Interviewer: What is the target?

Designer: A DUF4440 domain-containing protein from Siphonobacter, possibly just one domain of it. All structures and binding outcomes here are computed, not measured.

Interviewer: The target sequence is: MQVIEEILQHEERLRLAMIQSNVEMLDALVSDDVIVTDPAGYLLTKADDLAAHQSGQLRIESITPQEVKIKVLLETAIVFALMKLKVWVAEVAIEGLFRYTRVWHYSENRWQIVAAHISQAEEN

The starting binder, a nanobody numbered sequentially along its chain, is: QVQLVESGGGLVRPGGSLRLSCAASGSTISFMHMGWYRQAPGKQRELVARISRGGSTNYADSVKGRFTISRDNAKNAVYLQMNSLKPEDTAVYYCNAAISYDVYAEYWGQGTQVTVSS

Where does it sit?

Designer: Mainly with its CDR3 loop against a hydrophobic strand surface, including target L85, V87, I94 and F98, bordered by helices and the stretch from D38 to Y42. This design is our first template.

Interviewer: How does Y104W fare?

Designer: Binder Y104, in CDR3, rests on target loop residues P39 and A40. Predicted binding is greatly reduced, and no reliable pose emerges. The indole may be too bulky here.

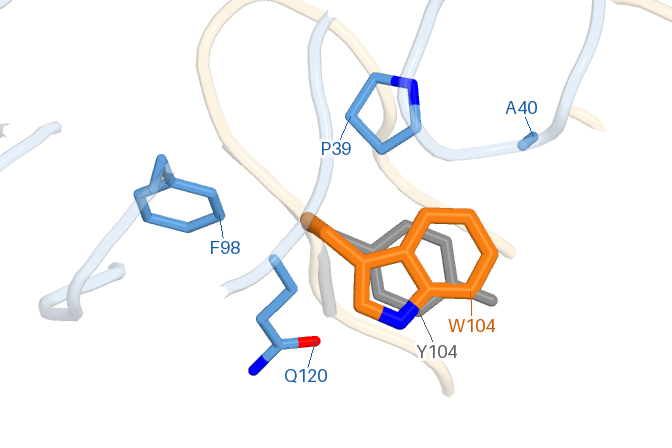
Y104W beside target P39, A40, F98 and Q120, with the old side chain gray, the new orange and target residues blue. Throughout, dashed lines are the polar contacts of just the one model drawn; the description keeps to bonds found in a majority of the models.

Interviewer: And R53Y+I99Y?

Designer: R53, in CDR2, grazes target D38 and L44; I99, in CDR3, contacts target V89, V92 and I94. The pair is computed to be very unfavorable, leaving the placement uncertain. Tyrosine might crowd that aliphatic patch, but either substitution could be responsible.

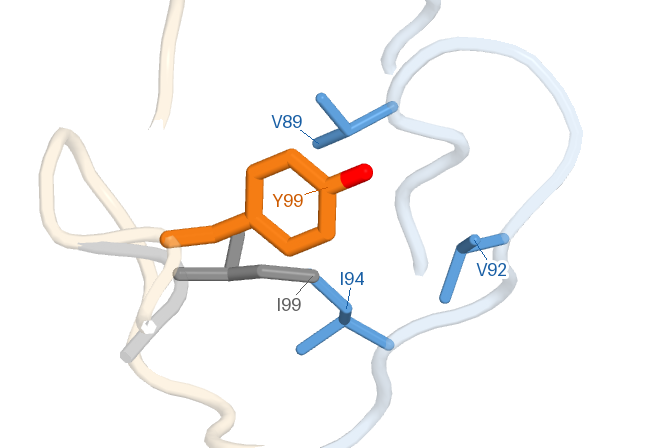
I99Y near target V89, V92 and I94.

Interviewer: What about S100K+Y107H?

Designer: In CDR3, S100 hydrogen-bonds to target D38 and the A40 backbone, while Y107 brushes target V92. The modelled interface deteriorates sharply, with no dependable pose. Lysine may be too long to replace serine's close bonds, though it isn't tested alone.

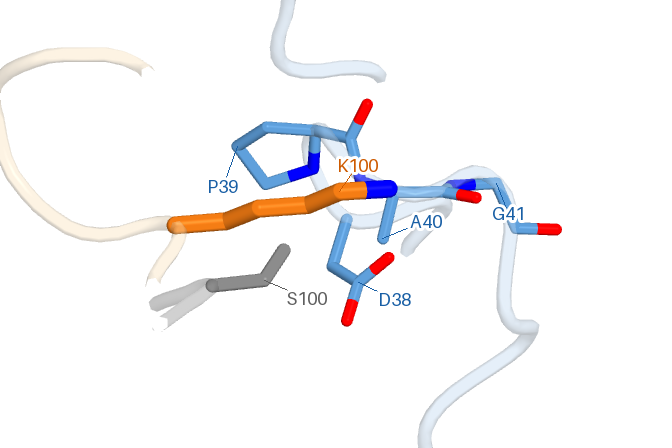
S100K overlaid on the template's pose, near target D38, P39 and A40.

Interviewer: What happens with R50F+V103M?

Designer: CDR2's R50 bonds to the target's A40 backbone and lies against Y42. CDR3's V103 sits among target L85, V87, I94 and F98. This mutant is predicted to be harmful and has no convincing pose. Phenylalanine cannot make arginine's hydrogen bond, but methionine may also contribute.

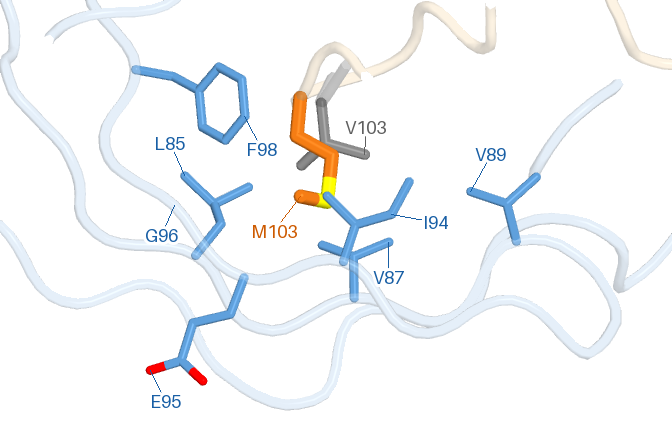
V103M overlaid on the template's pose, among target L85, V87, I94 and F98.

Interviewer: And Y104S?

Designer: It replaces the ring lying on target P39 and A40. Predicted binding is reduced, without a trustworthy pose. Serine probably offers too little nonpolar surface.

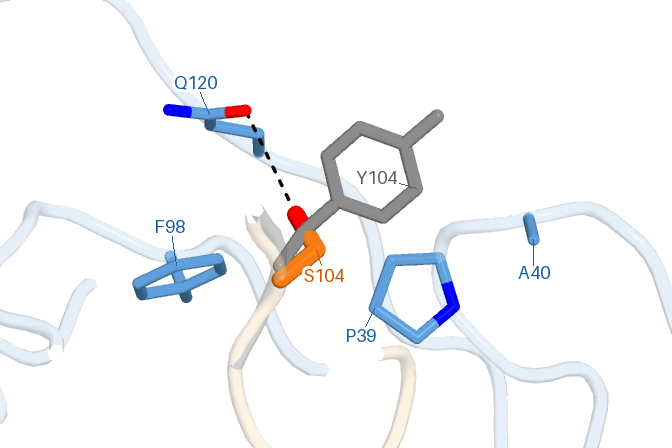
Y104S beside target P39 and A40.

Interviewer: And Y104L?

Designer: The same tyrosine on target P39 and A40 is replaced, and the modelled interface improves. Leucine keeps both contacts, and binder D102 gains target L85, although R50 loses its backbone bond. A moderately sized hydrophobic group seems to suit this spot. This mutant becomes the template.

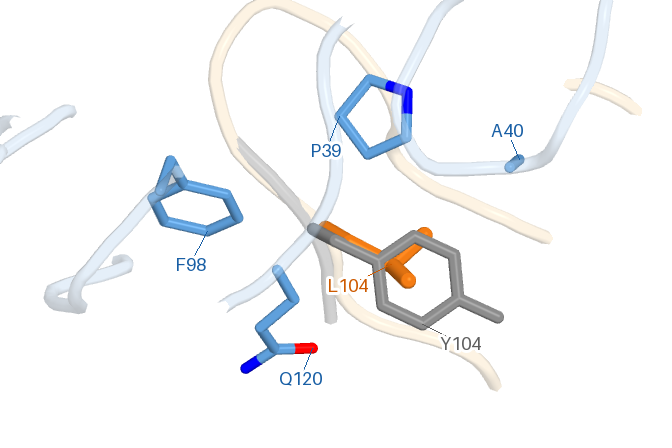
Y104L beside target P39 and A40.

Interviewer: What does R50L+S100D do?

Designer: R50 now just leans on target Y42, while S100 still bonds to target D38 and A40. The combination is computed to be highly unfavorable, with its pose unresolved. Aspartate could repel D38, though leucine's share is unknown.

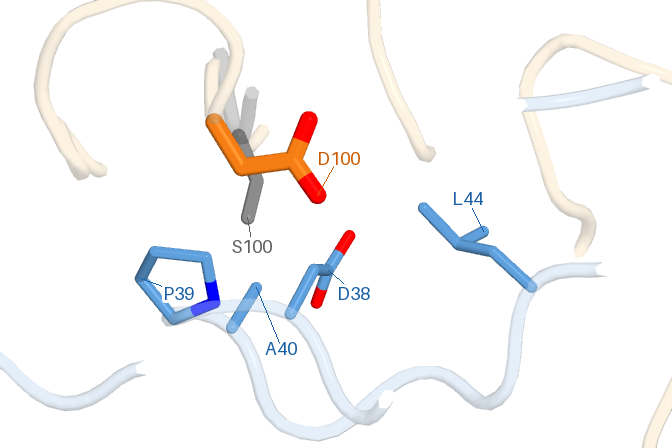
S100D overlaid on the template's pose, near target D38 and A40.

Interviewer: And I99V?

Designer: I99 spans target V89, V92 and I94. Shortening it is predicted to be harmful. Valine misses V92, and binder D102 loses target L85, so the extra carbon apparently helps fill the patch.

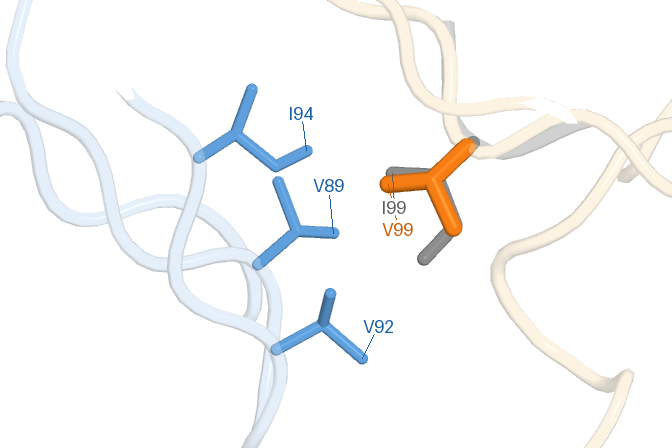
I99V near target V89, V92 and I94.

Interviewer: How about D102Y+V103F?

Designer: In CDR3, D102 touches target L85 and Y100, bonding to the latter through its own backbone; V103 occupies the hydrophobic strand surface. Predicted binding is improved. Y102 keeps the backbone bond, contacts target M18, D49, I60 and Y100, and hydrogen-bonds to H53. F103 adds target L58 and V89 to valine's contacts. Binder Y101 loses those two, and L104 loses target A40. The rings probably fill the site better, though neither earns separate credit. Both enter the template.

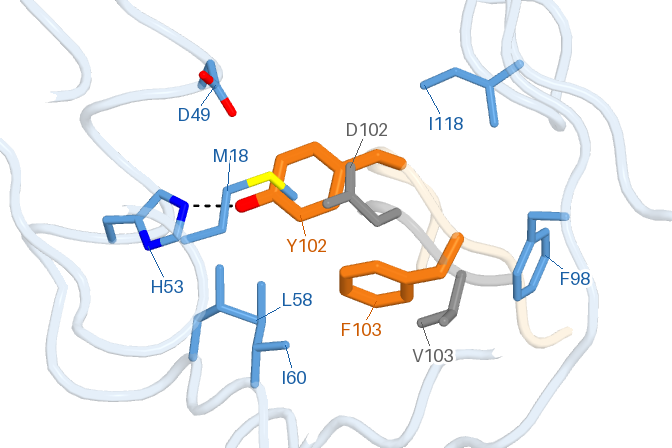
D102Y+V103F among target M18, D49, H53, L58, I60 and F98.

Interviewer: And G26I+Y101L?

Designer: G26, in CDR1, skims target V92, and CDR3's Y101 rests on target A52. Predicted binding is essentially unchanged. I26 contacts target A90 and V92, and binder S27 bonds to target E91, but L101 makes only glancing contacts. Gains may offset losses, and the template stays.

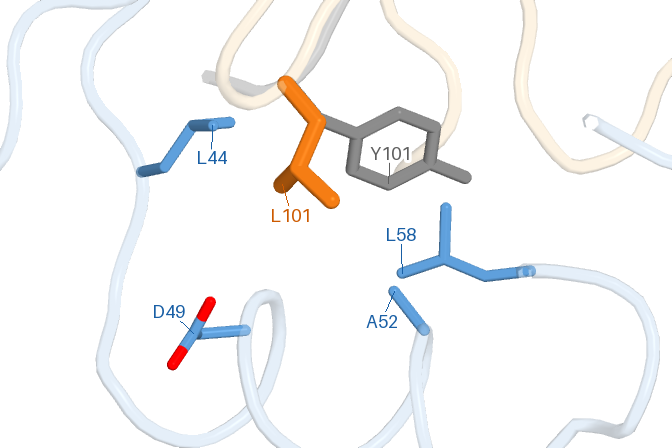
Y101L near target L44, D49, A52 and L58.

Interviewer: What about F31W+L104Y?

Designer: CDR1's F31 lies on target V89 and A90, and L104 on target P39. Together they are computed to be favorable. W31 contacts target A52, Q57, L58 and V89, hydrogen-bonding to Q57, while Y104 touches P39 and Q120. Binder S27 and Y101 gain bonds to the backbones of target A90 and D48, respectively, though I99 loses target V89. Since leucine earlier outdid tyrosine at 104, tryptophan's reach is a plausible explanation, but it isn't isolated. Both are carried forward.

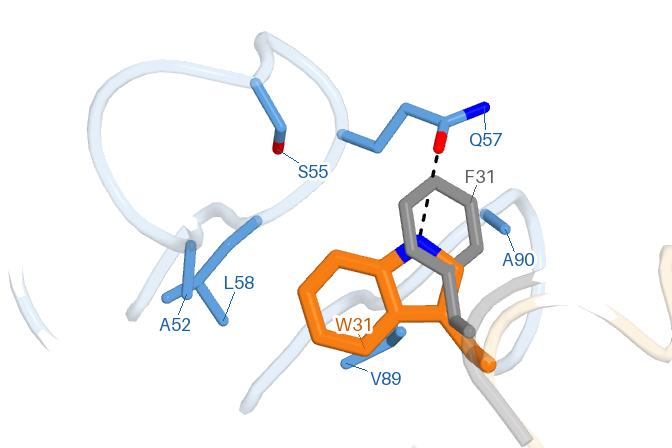
F31W near target A52, Q57, L58 and V89.

Interviewer: And I29L+A98E?

Designer: Neither CDR1's I29 nor CDR3's A98 touches the target consistently. The pair is predicted to be harmless, but no gain. L29 makes no lasting contact and E98 only grazes target A40, which probably explains it. The template stands.

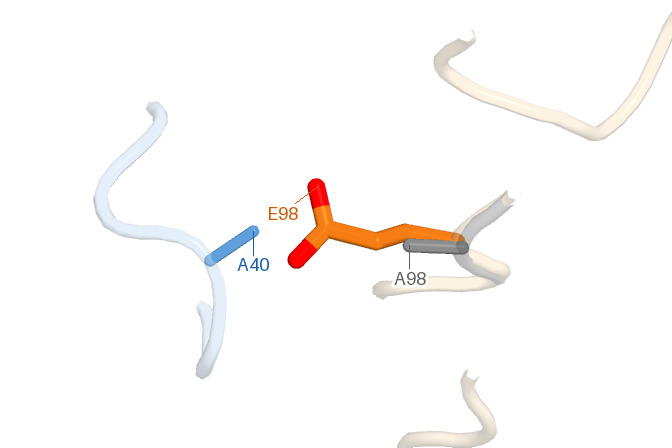
A98E near target A40.

Interviewer: How does H33Y+S100D turn out?

Designer: CDR1's H33 lies against target Y42, and S100 bonds to target D38 and A40. The modelled interface deteriorates severely, with no credible pose. Charge repulsion is again possible, as is crowding by tyrosine.

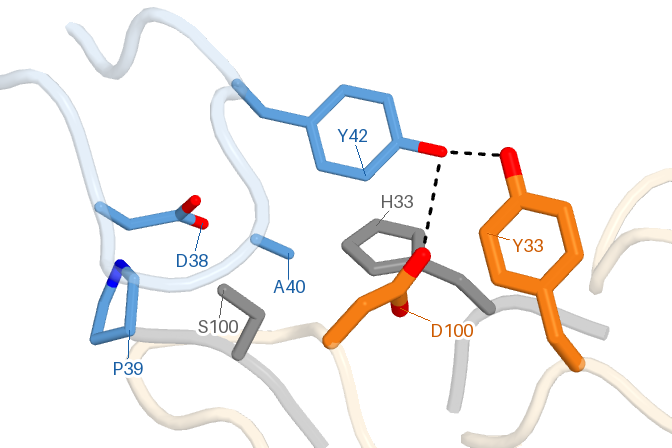
H33Y+S100D near target D38, A40 and Y42.

Interviewer: And Y101S?

Designer: Y101 now contacts target L44, D48 and A52, hydrogen-bonding to D49 and the backbones of D48 and D49. Predicted binding is reduced. Serine only brushes target D38, P39, L44 and I118, and is presumably too short to reach the helix.

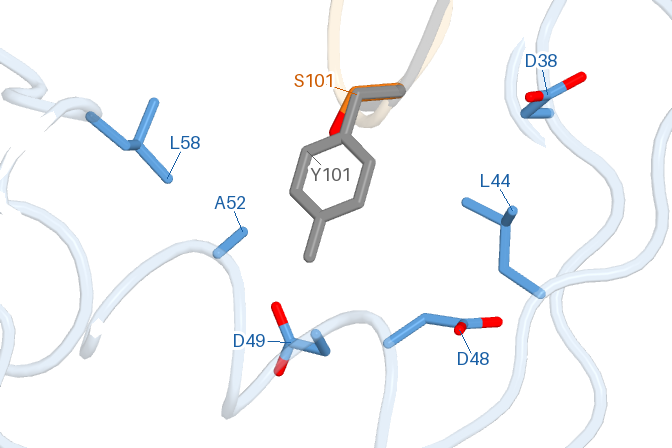
Y101S near target L44, D48, D49 and A52.

Interviewer: What of S27M+S100H?

Designer: CDR1's S27 bonds to the target's A90 backbone, and S100 to target D38 and A40. This mutant is predicted to be very harmful, and its placement is unclear. Both hydroxyls disappear, so either loss could matter.

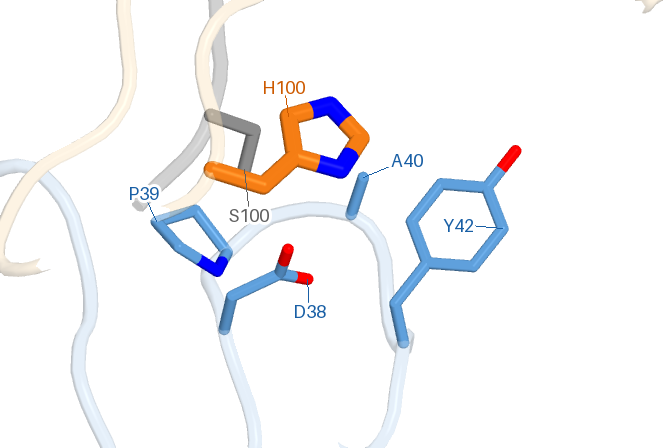
S100H near target D38, P39, A40 and Y42.

Interviewer: And H33V?

Designer: H33's partner is target Y42. The substitution is computed to be strongly unfavorable. Valine still touches Y42, but binder S100 loses packing against target A40, and Y101 trades its bond to the target's D48 backbone for packing on D49. Histidine may help position CDR3, though these shifts hardly explain so large a drop.

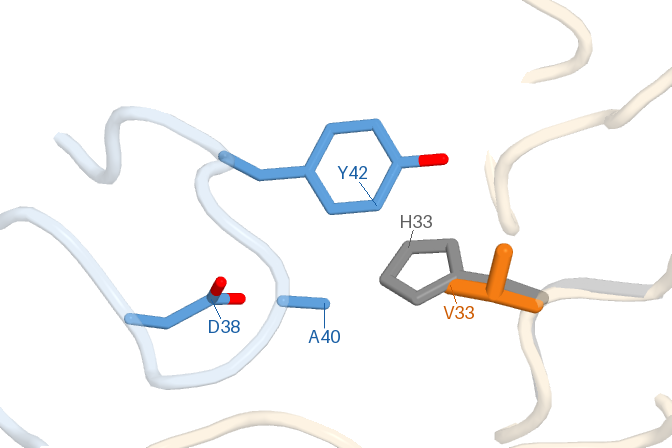
H33V near target D38, A40 and Y42.

Interviewer: How about S52V+Y101N?

Designer: CDR2's S52 touches target Y42, while Y101 holds the helix at target D48 and D49. The modelled interface deteriorates. V52 retains Y42, but N101 makes only fleeting contacts, and binder Y102 exchanges packing on target I118 for H53. Losing tyrosine's reach is the likely cause, as with Y101S.

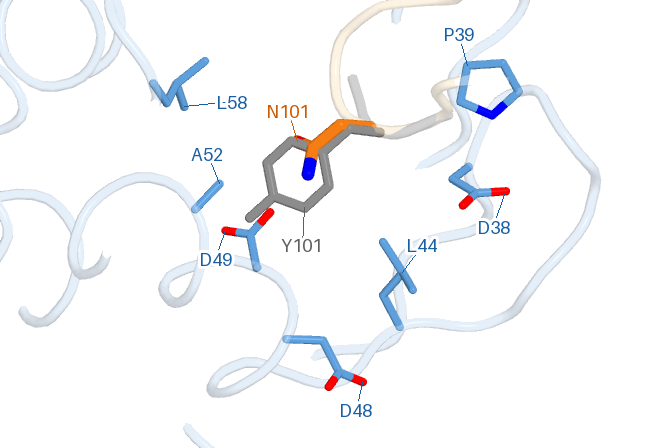
Y101N near target L44, D48, D49 and A52.

Interviewer: And H33Y+S100R?

Designer: These replace the histidine on target Y42 and the serine bonded to target D38 and A40. Predicted binding is greatly reduced, and no firm pose results. Arginine could complement D38's charge, but either larger side chain may lack room.

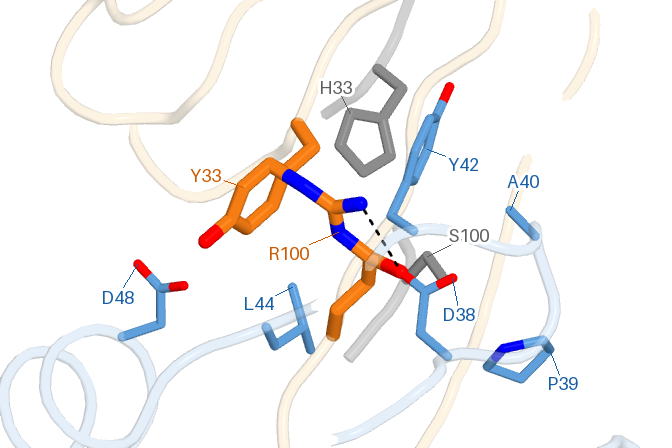
H33Y+S100R near target D38, A40 and Y42.

Interviewer: Which design comes out best?

Designer: The template carrying F31W+D102Y+V103F, with position 104 back to tyrosine. Its predicted binding is greatly improved over the start, with moderate confidence in the interface. Its sequence is: QVQLVESGGGLVRPGGSLRLSCAASGSTISWMHMGWYRQAPGKQRELVARISRGGSTNYADSVKGRFTISRDNAKNAVYLQMNSLKPEDTAVYYCNAAISYYFYAEYWGQGTQVTVSS

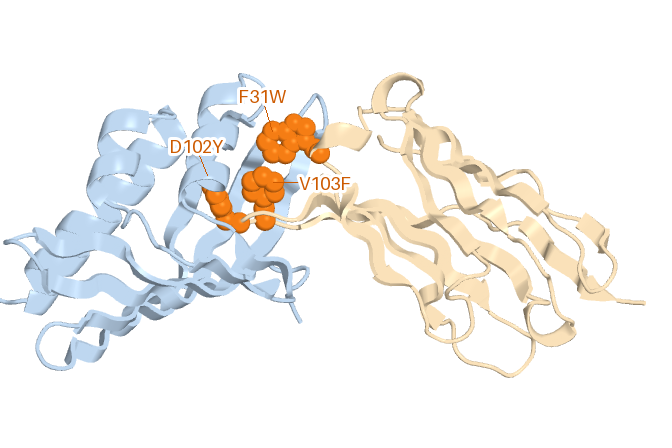
The whole final complex, with the target pale blue, the binder pale orange and side chains differing from the start as orange spheres.

Interviewer: What does this target want from a binder?

Designer: The predictions favor an aromatic CDR3: Y101 reaching the helix at target D48 and D49, Y102 bonding to target H53, and F103 covering the hydrophobic strands. In CDR1, they favor W31 beside target Q57 and H33 against target Y42. Binder position 99 prefers isoleucine to valine, and 104 accepts leucine or tyrosine over target P39.

They also favor keeping the small hydroxyl of binder S100 by target D38 and A40, although every replacement there comes with a second substitution. The things to avoid are bulk or charge at binder position 100, short polar side chains at 101, valine at 33, and tryptophan or serine at 104.